Side-chain swaps in a minibinder against a YkgJ family cysteine cluster protein

The target was a YkgJ family cysteine cluster protein from an Omnitrophica bacterium, possibly a single domain of it.

Target sequence: MTEHIKQFVPSRVCLQCDGCCRFKSADSPWRPKLGPEESAGLAHKITGQDWLDDDGHVRALRSCGENLCRFFNPGDHTCQIYDNRPFECALYPFVLSRSPEGVDVYVHLSCPYVQDTQGSAVLEEYIGYLKGYFQTTAVLDFLGRNAALVHDYSTFFSELQHLFTIKGLRL

Starting binder sequence: MPFLRLRRSGEAEEAERWLRERYGISAREFHRQLGVSPEVVREALSMSEEEANEYLQSVPSLSESGYRQLSRVGREALRAIRRRR

In silico complex, binder last:
Amino acid sequence: MTEHIKQFVPSRVCLQCDGCCRFKSADSPWRPKLGPEESAGLAHKITGQDWLDDDGHVRALRSCGENLCRFFNPGDHTCQIYDNRPFECALYPFVLSRSPEGVDVYVHLSCPYVQDTQGSAVLEEYIGYLKGYFQTTAVLDFLGRNAALVHDYSTFFSELQHLFTIKGLRL
Amino acid sequence: MPFLRLRRSGEAEEAERWLRERYGISAREFHRQLGVSPEVVREALSMSEEEANEYLQSVPSLSESGYRQLSRVGREALRAIRRRR
């Protein structure tokens, strides 16, 4: 059972930005990944079967010189599955990475909303919320069952800022 | 033609100032943080949207987040500065 996360970036801002739905390459590691429960839940609602690659990442489709998330509509800047977004999309711009101490939470500094709120009470309050969220038993159990959603982003640390380590979680 | 260099430099410089004003970071910090040189930004701003996307995808030093940000906002920067001219 997964407790719903409160989204940091307001939907109006997020859907006008669309940055996280466009990728530098078709095999980009930043494509969202779904856990088995998430993919099964969407399979009941989405026609077609070829929307994930072998590693569980949403496929990117080539369109007008870009690599776009399979569920992104560039014509009206909408996401086909916005109401049922994967955990990684709902958590973004925050991301999880493995470390020797367990699982660390970072924020992706390229997100314009993060840049606009850096050093503000809005961002600090949300980080406090996340610390509580990741101490919730249901959330820790979800991550334990879905360890593949915790990546190794060590080669990307120059575009990430470390926030905290999740206590009581080892994968 | 010496004037071609000046024209490209001037527009790219204006676009960089627009990006700095819009996003609140210095051009140096922007380039260092995203792994992109000022020349890559200026070159992309001289292209059509589709050409710029293809170009930016080919830049080895450009991070994924740098690609995403430049691909999206570079078009807005060019449209904004060209409307002012």

All structures and changes in binding described here were computed, and none was measured in the laboratory.

In the binder variant p.Leu62Ala, predicted binding was far weaker than in the starting design, which served as the reference. Leu62, in the loop before helix 5, had hydrogen-bonded through its backbone to target Lys24. The variant could not be placed reliably on the target. Alanine retains the same backbone groups, so the leucine side chain may have helped hold the loop in shape.

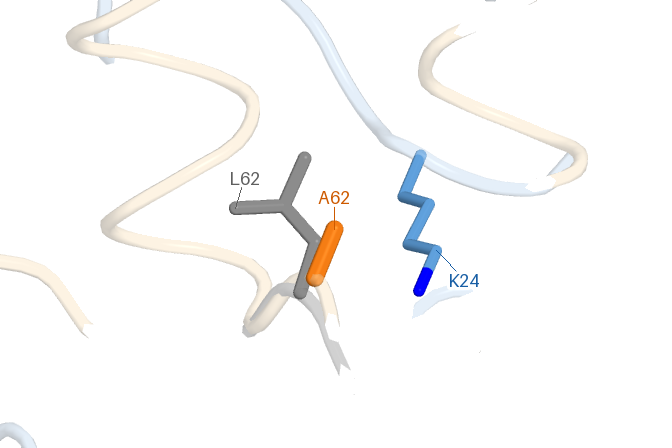
The p.Leu62Ala swap beside target Lys24, with the old side chain gray, the new one orange and target residues blue. These views use one predicted model apiece and draw its polar contacts as dashes; only those that persist from model to model count as bonds in the text.

As a result of p.Gln57Phe and p.Glu64Asp, predicted affinity decreased sharply, and no dependable pose emerged. Gln57, in helix 4, had hydrogen-bonded to target Arg62 and the Gly65 backbone, which a phenylalanine ring cannot do. Glu64, in helix 5, had bonded to target Ser28 and the Lys24 backbone, perhaps beyond the reach of the shorter aspartate. Either swap could have been responsible.

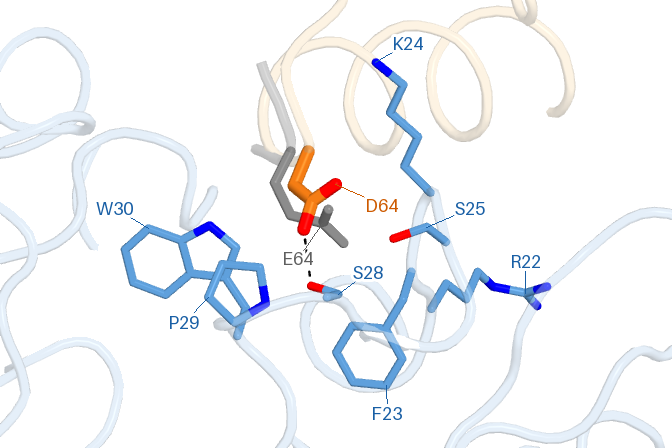
The p.Glu64Asp swap with target Arg22 to Ser25 and Ser28 to Trp30.

Checked in silico, p.Glu50Arg with p.Leu56Met and p.Arg75Met looked like a downgrade. In helix 4, Glu50 had rested against target Cys64 and Gly65, and Leu56 had grazed target Lys24. Arg75, in helix 5, had lain near the like-charged target Arg22. Any relief of that repulsion was evidently insufficient, and the modelled complex was too uncertain to show why.

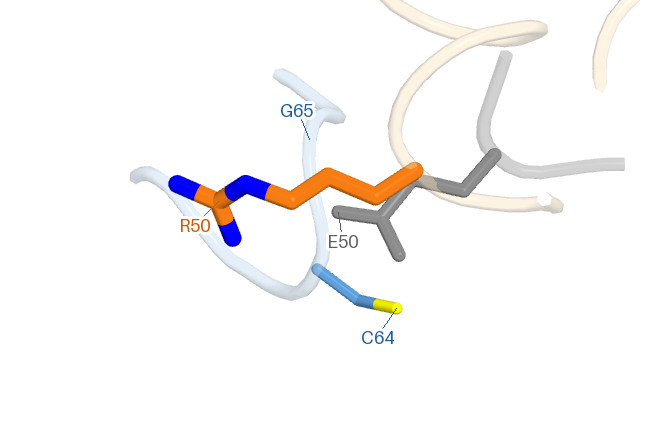
The p.Glu50Arg swap with target Cys64 and Gly65.

The variant combining p.Arg28Glu, p.Glu43Arg and p.Arg79His was predicted to gain affinity. These positions, in helices 2, 3 and 5 respectively, made no lasting contact with the target before or after the swaps, so their contacts did not explain the gain. All three were carried forward in the new reference.

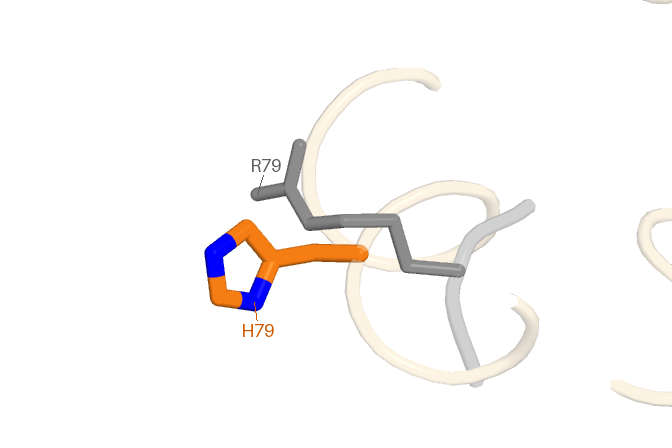
The p.Arg79His swap, with no target residue near enough to draw.

The computed binding call for p.Pro60Trp with p.Tyr67Asp was a large loss, with no trustworthy pose. Pro60, in the loop, had only brushed target Lys24, whereas Tyr67, in helix 5, had lain against target Phe23 and Lys24 and hydrogen-bonded to target Glu66. Aspartate would remove the aromatic surface and bring a negative charge near that glutamate, although replacing the rigid proline might also have unsettled the loop.

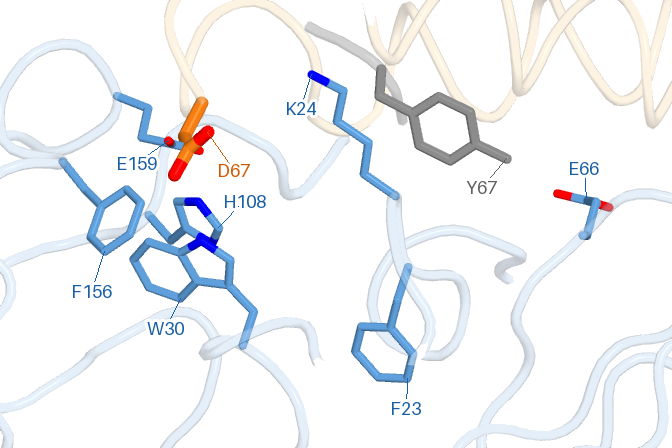
The p.Tyr67Asp swap laid onto the reference pose, with target residues including Phe23, Lys24 and Glu66.

In the variant carrying p.Gln57Glu, p.Arg68Tyr and p.Glu76Arg, modelled binding was much weaker than in the reference, and the pose was unresolved. Arg68, in helix 5, had hydrogen-bonded to the backbone of target Gly19, Cys20 and Arg22, and to target Tyr92 and Ser110. A stiff tyrosine could hardly reproduce that network. Glutamate at 57 also lacked the amide hydrogens suited to bonding with the target Gly65 backbone, while Glu76 had made no persistent contact.

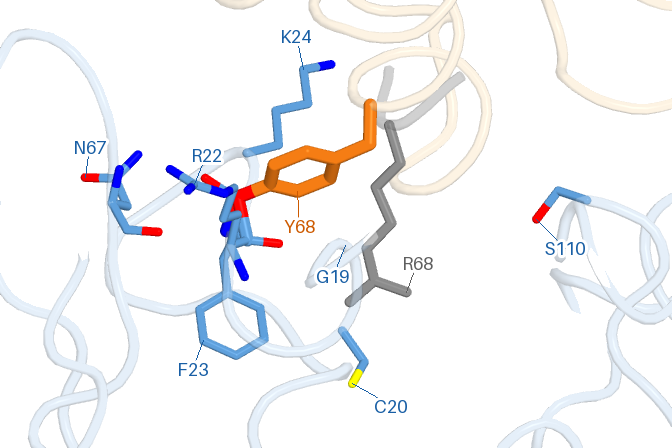
The p.Arg68Tyr swap with target residues including Gly19, Cys20, Arg22 and Ser110.

As a result of p.Leu62Asn, p.Arg68Lys and p.Arg75Gln, computed affinity fell steeply, leaving no credible placement. Lysine kept the charge at 68 but offered only one polar group for the bonds to the target backbone. Glutamine at 75 could not keep the salt bridge that arginine made with target Asp18 in this reference. The variant also lacked Leu62, whose replacement alone had already been costly.

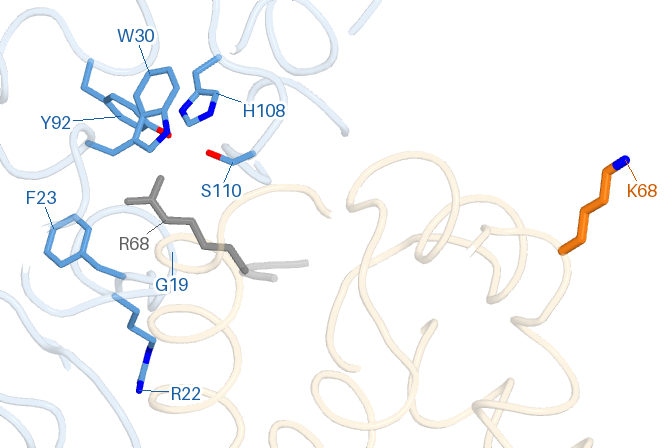
The p.Arg68Lys swap laid onto the reference pose, with target residues including Gly19, Arg22, Tyr92 and Ser110.

Checked in silico, p.His31Tyr with p.Gln33Arg and p.Arg68Gln looked like an upgrade. Positions 31 and 33, in helix 2, stayed clear of the target. Gln68 kept the hydrogen bonds to the backbone of target Gly19 and Arg22, gave up those to Cys20, Tyr92 and Ser110, and now touched Trp30. The pose shifted, and the backbone of binder Met1 bonded to target Glu66. A neutral amide thus appeared adequate at 68, though no single swap could be credited. This variant became the reference.

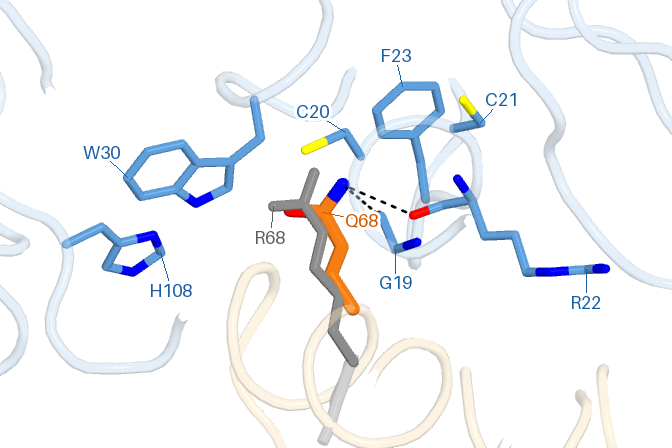
The p.Arg68Gln swap with target Gly19 to Phe23, Trp30 and His108.

The p.Leu56Arg variant was predicted to lose much of its affinity, and no reliable complex was obtained. Leu56 had made only glancing contact with target Lys24, which hardly accounted for so large an effect. Arginine may have been repelled by the lysine, or leucine may have supported the binder's own fold.

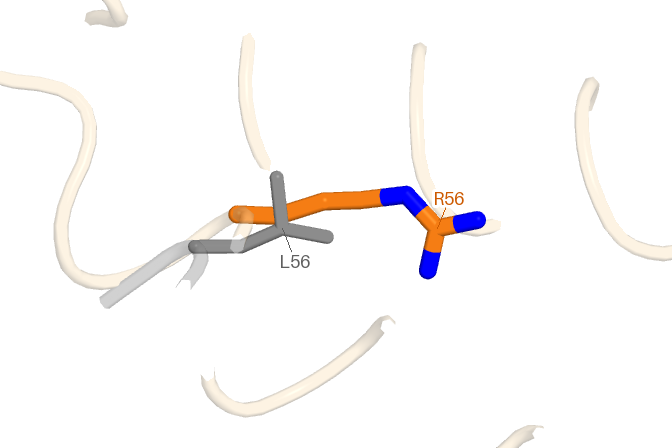
The p.Leu56Arg swap, with no target residue close enough to show.

The computed binding call for p.Tyr67Trp with p.His79Arg was a loss. Trp67 still lay against target Arg22, Phe23 and Lys24, but only touched target Glu66, to which tyrosine had hydrogen-bonded. Arg79 bonded to the backbone of target Gln16, a residue histidine had rested against. Elsewhere, binder Met1 lost its bond to target Glu66, and binder Arg75 approached the like-charged target Arg22. These changes may together have outweighed the new contacts.

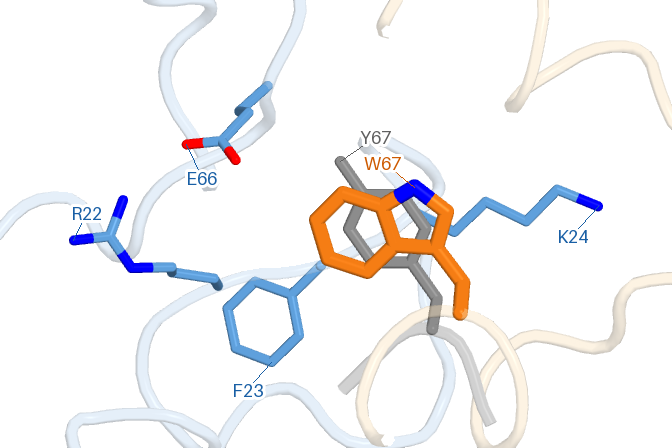
The p.Tyr67Trp swap with target Arg22, Phe23, Lys24 and Glu66.

In the p.Pro38Leu variant, predicted binding was stronger than in the reference. Position 38, in helix 3, had no stable target contact with either side chain. Binder Arg75 came to rest on target Gln16, while the hydrogen bonds from binder Tyr67 to target Glu66 and from binder Ser71 to target Arg22 disappeared. The benefit was presumably indirect, perhaps because leucine suits a helix better than proline. The swap was carried forward.

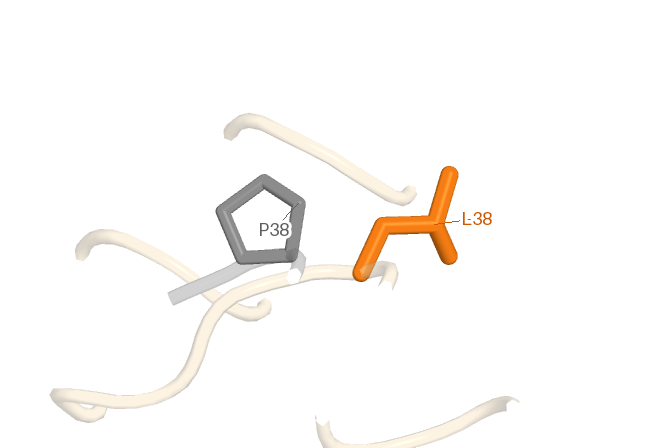
The p.Pro38Leu swap, with no target residue within drawing range.

As a result of p.Glu54Ala and p.Arg72Ala, predicted affinity increased. Glu54, in helix 4, had formed a salt bridge with target Arg62, which alanine merely grazed. Arg72, in helix 5, had contacted target Cys17, Gly19, Tyr92 and Pro112, with a hydrogen bond to Tyr92, and alanine retained only the Pro112 contact. Lost contacts did not explain a gain, but small, helix-favoring side chains may have let the helices seat more easily. Both swaps entered the reference.

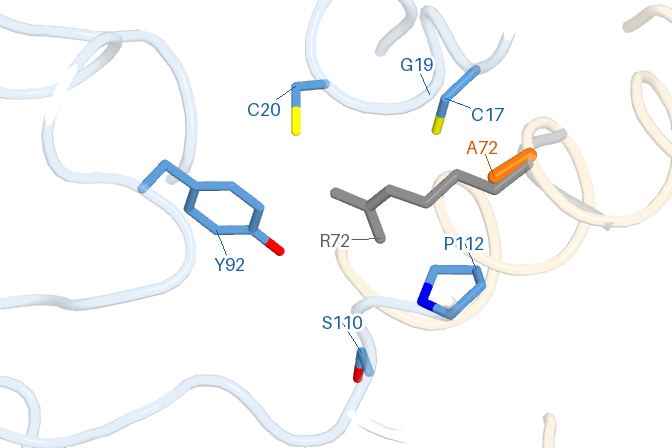
The p.Arg72Ala swap with target residues including Cys17, Gly19, Tyr92 and Pro112.

Checked in silico, p.Pro60Val with p.Glu64Asp and p.Ser65Thr looked like a severe downgrade, without a settled pose. Glu64 had by now been hydrogen-bonding to target Ser25 and Ser28, and aspartate may again have been too short. Ser65 had touched target Trp30 and bonded to target Glu159, where threonine's extra methyl group might not fit. The part played by the loop swap at 60 could not be separated.

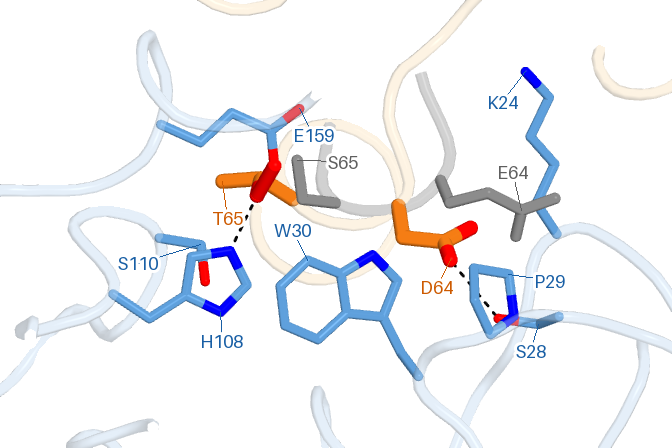
The p.Glu64Asp and p.Ser65Thr swaps with target residues including Lys24, Ser28, Trp30 and Glu159.

The p.Glu64Gln variant was predicted to lose affinity by a wide margin. Glutamine left target Ser25 and Ser28, bonding instead to the backbone of target Arg22 and Lys24 and lying against Phe23 and Trp30. Binder Ser65 lost its bond to target Glu159, and binder Gln68 lost its bonds to the target backbone. Since the two side chains are similar in size, the carboxylate itself seemed important, probably as an acceptor for the serine hydroxyls, despite the negative target Asp27 nearby.

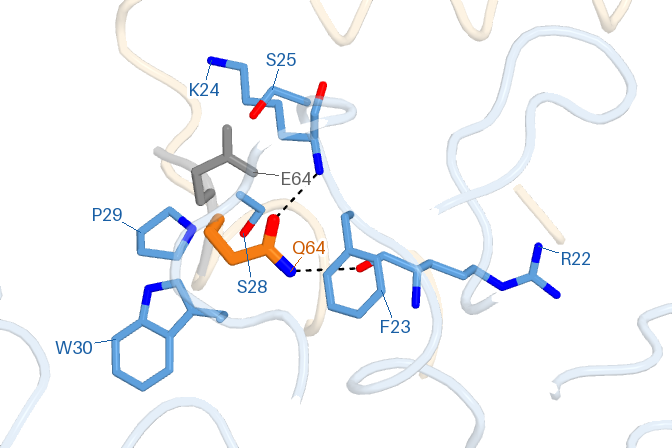
The p.Glu64Gln swap with target Arg22 to Ser25 and Ser28 to Trp30.

The computed binding call for p.Glu64Ala with p.Gln69Leu was a large loss, and the binder's position was left uncertain. Alanine could make none of the side-chain hydrogen bonds of Glu64, in keeping with the other replacements there. Gln69, in helix 5, had rested on target Ser110, and the separate effect of a nonpolar leucine remained unknown.

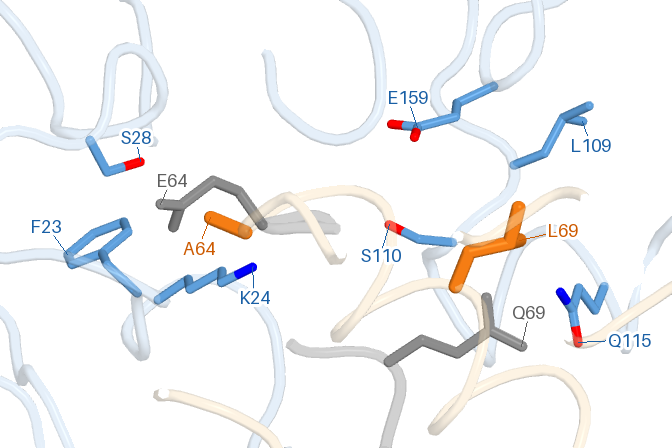
The p.Glu64Ala and p.Gln69Leu swaps with target residues including Lys24, Ser28 and Ser110.

In the variant carrying p.Gln57Glu, p.Tyr67Trp and p.Gln68Arg, modelled binding was far weaker than in the reference. Glu57 formed a salt bridge with target Arg62 but lost the bond to the Gly65 backbone. Trp67 touched the same target Phe23 and Lys24 as tyrosine had. Arg68 kept the bond to target Gly19 and added one to Tyr92, but left Arg22 and Phe23. The bonds to the target backbone may have mattered more than their replacements.

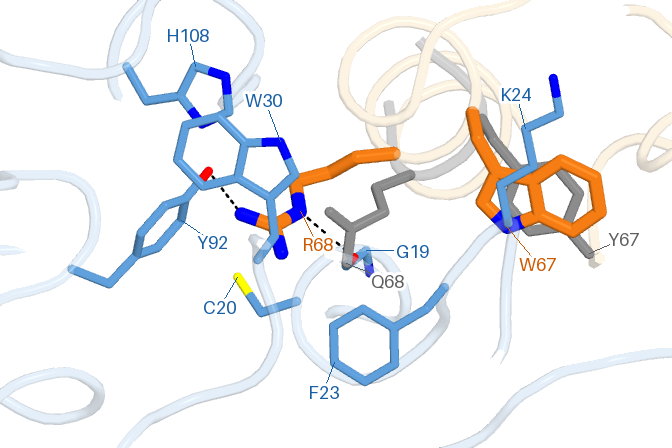
The p.Gln68Arg and p.Tyr67Trp swaps with target residues including Gly19, Phe23, Lys24 and Tyr92.

As a result of p.Tyr67Lys and p.Ala72Leu, predicted affinity dropped greatly, and no convincing pose was found. Lysine removed the ring that had lain against target Phe23 and would bring a positive charge near target Lys24. Leucine added bulk beside target Pro112, although the longer arginine had once been accommodated there, so size alone was an incomplete explanation.

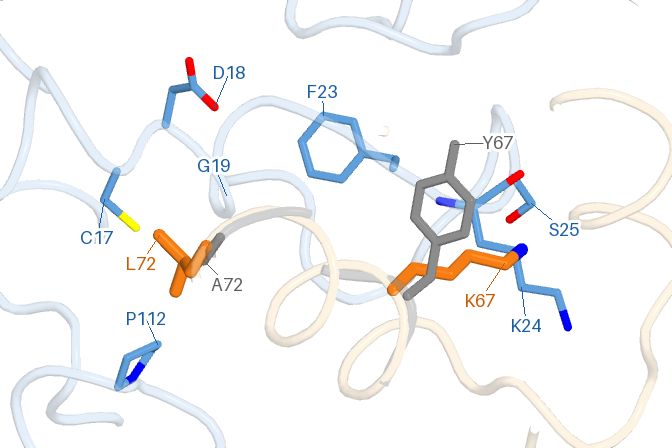
The p.Tyr67Lys and p.Ala72Leu swaps laid onto the reference pose, with target residues including Phe23, Lys24 and Pro112.

Checked in silico, p.Met1Asn looked like a downgrade. The binder's first residue kept its backbone hydrogen bond to target Glu66, and binder Tyr67 and Gln68 added contacts with target Arg22 and Gly19, respectively. The contacts offered no clear reason for the decline, and the reference was retained.

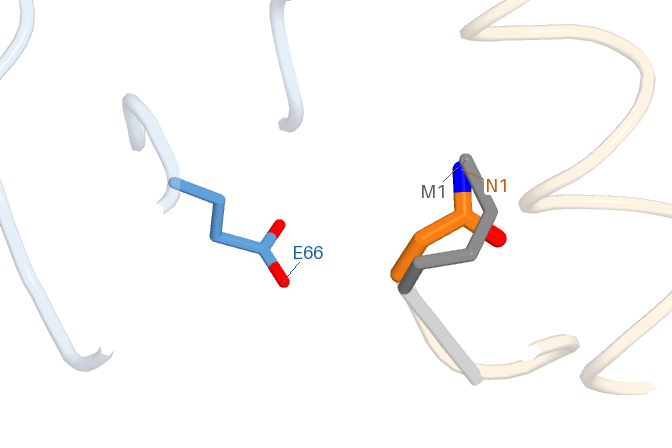
The p.Met1Asn swap beside target Glu66.

The best design overall was the reference established by p.Glu54Ala and p.Arg72Ala, which also carried p.Arg28Glu, p.His31Tyr, p.Gln33Arg, p.Pro38Leu, p.Glu43Arg, p.Arg68Gln and p.Arg79His. Its interface was modelled with confidence, and its predicted binding was far stronger than that of the starting design.

Final binder sequence: MPFLRLRRSGEAEEAERWLRERYGISAEEFYRRLGVSLEVVRRALSMSEEEANAYLQSVPSLSESGYQQLSAVGREALHAIRRRR

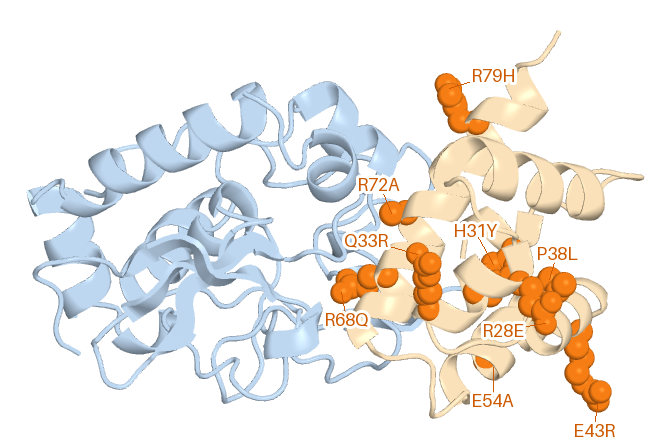
The final complex, with the target pale blue, the binder pale orange and side chains that differ from the start as orange spheres.

Overall, the predictions favored a binder that gripped the target segment from Gly19 to Trp30 with helix 5 and the preceding loop, while helix 4 met target Arg62 and Cys64 to Glu66. Single swaps gave the firmest support, favoring binder Glu64 as an acceptor for target Ser25 and Ser28, leucines at 56 and 62 around the loop that bonded to target Lys24, Met1, and leucine over proline at 38. Combined swaps suggested keeping binder amides at 57 and 68 to bond with the target backbone, tyrosine at 67 against target Phe23 and Lys24, a small hydroxyl at 65 for target Glu159, and alanines at 54 and 72. The predictions disfavored shortening or neutralizing Glu64, trimming Leu62, and placing arginine at 56, and more tentatively a charge at 67 or an aromatic ring at 57 or 68. Additional salt bridges or contacts did not reliably improve predicted binding.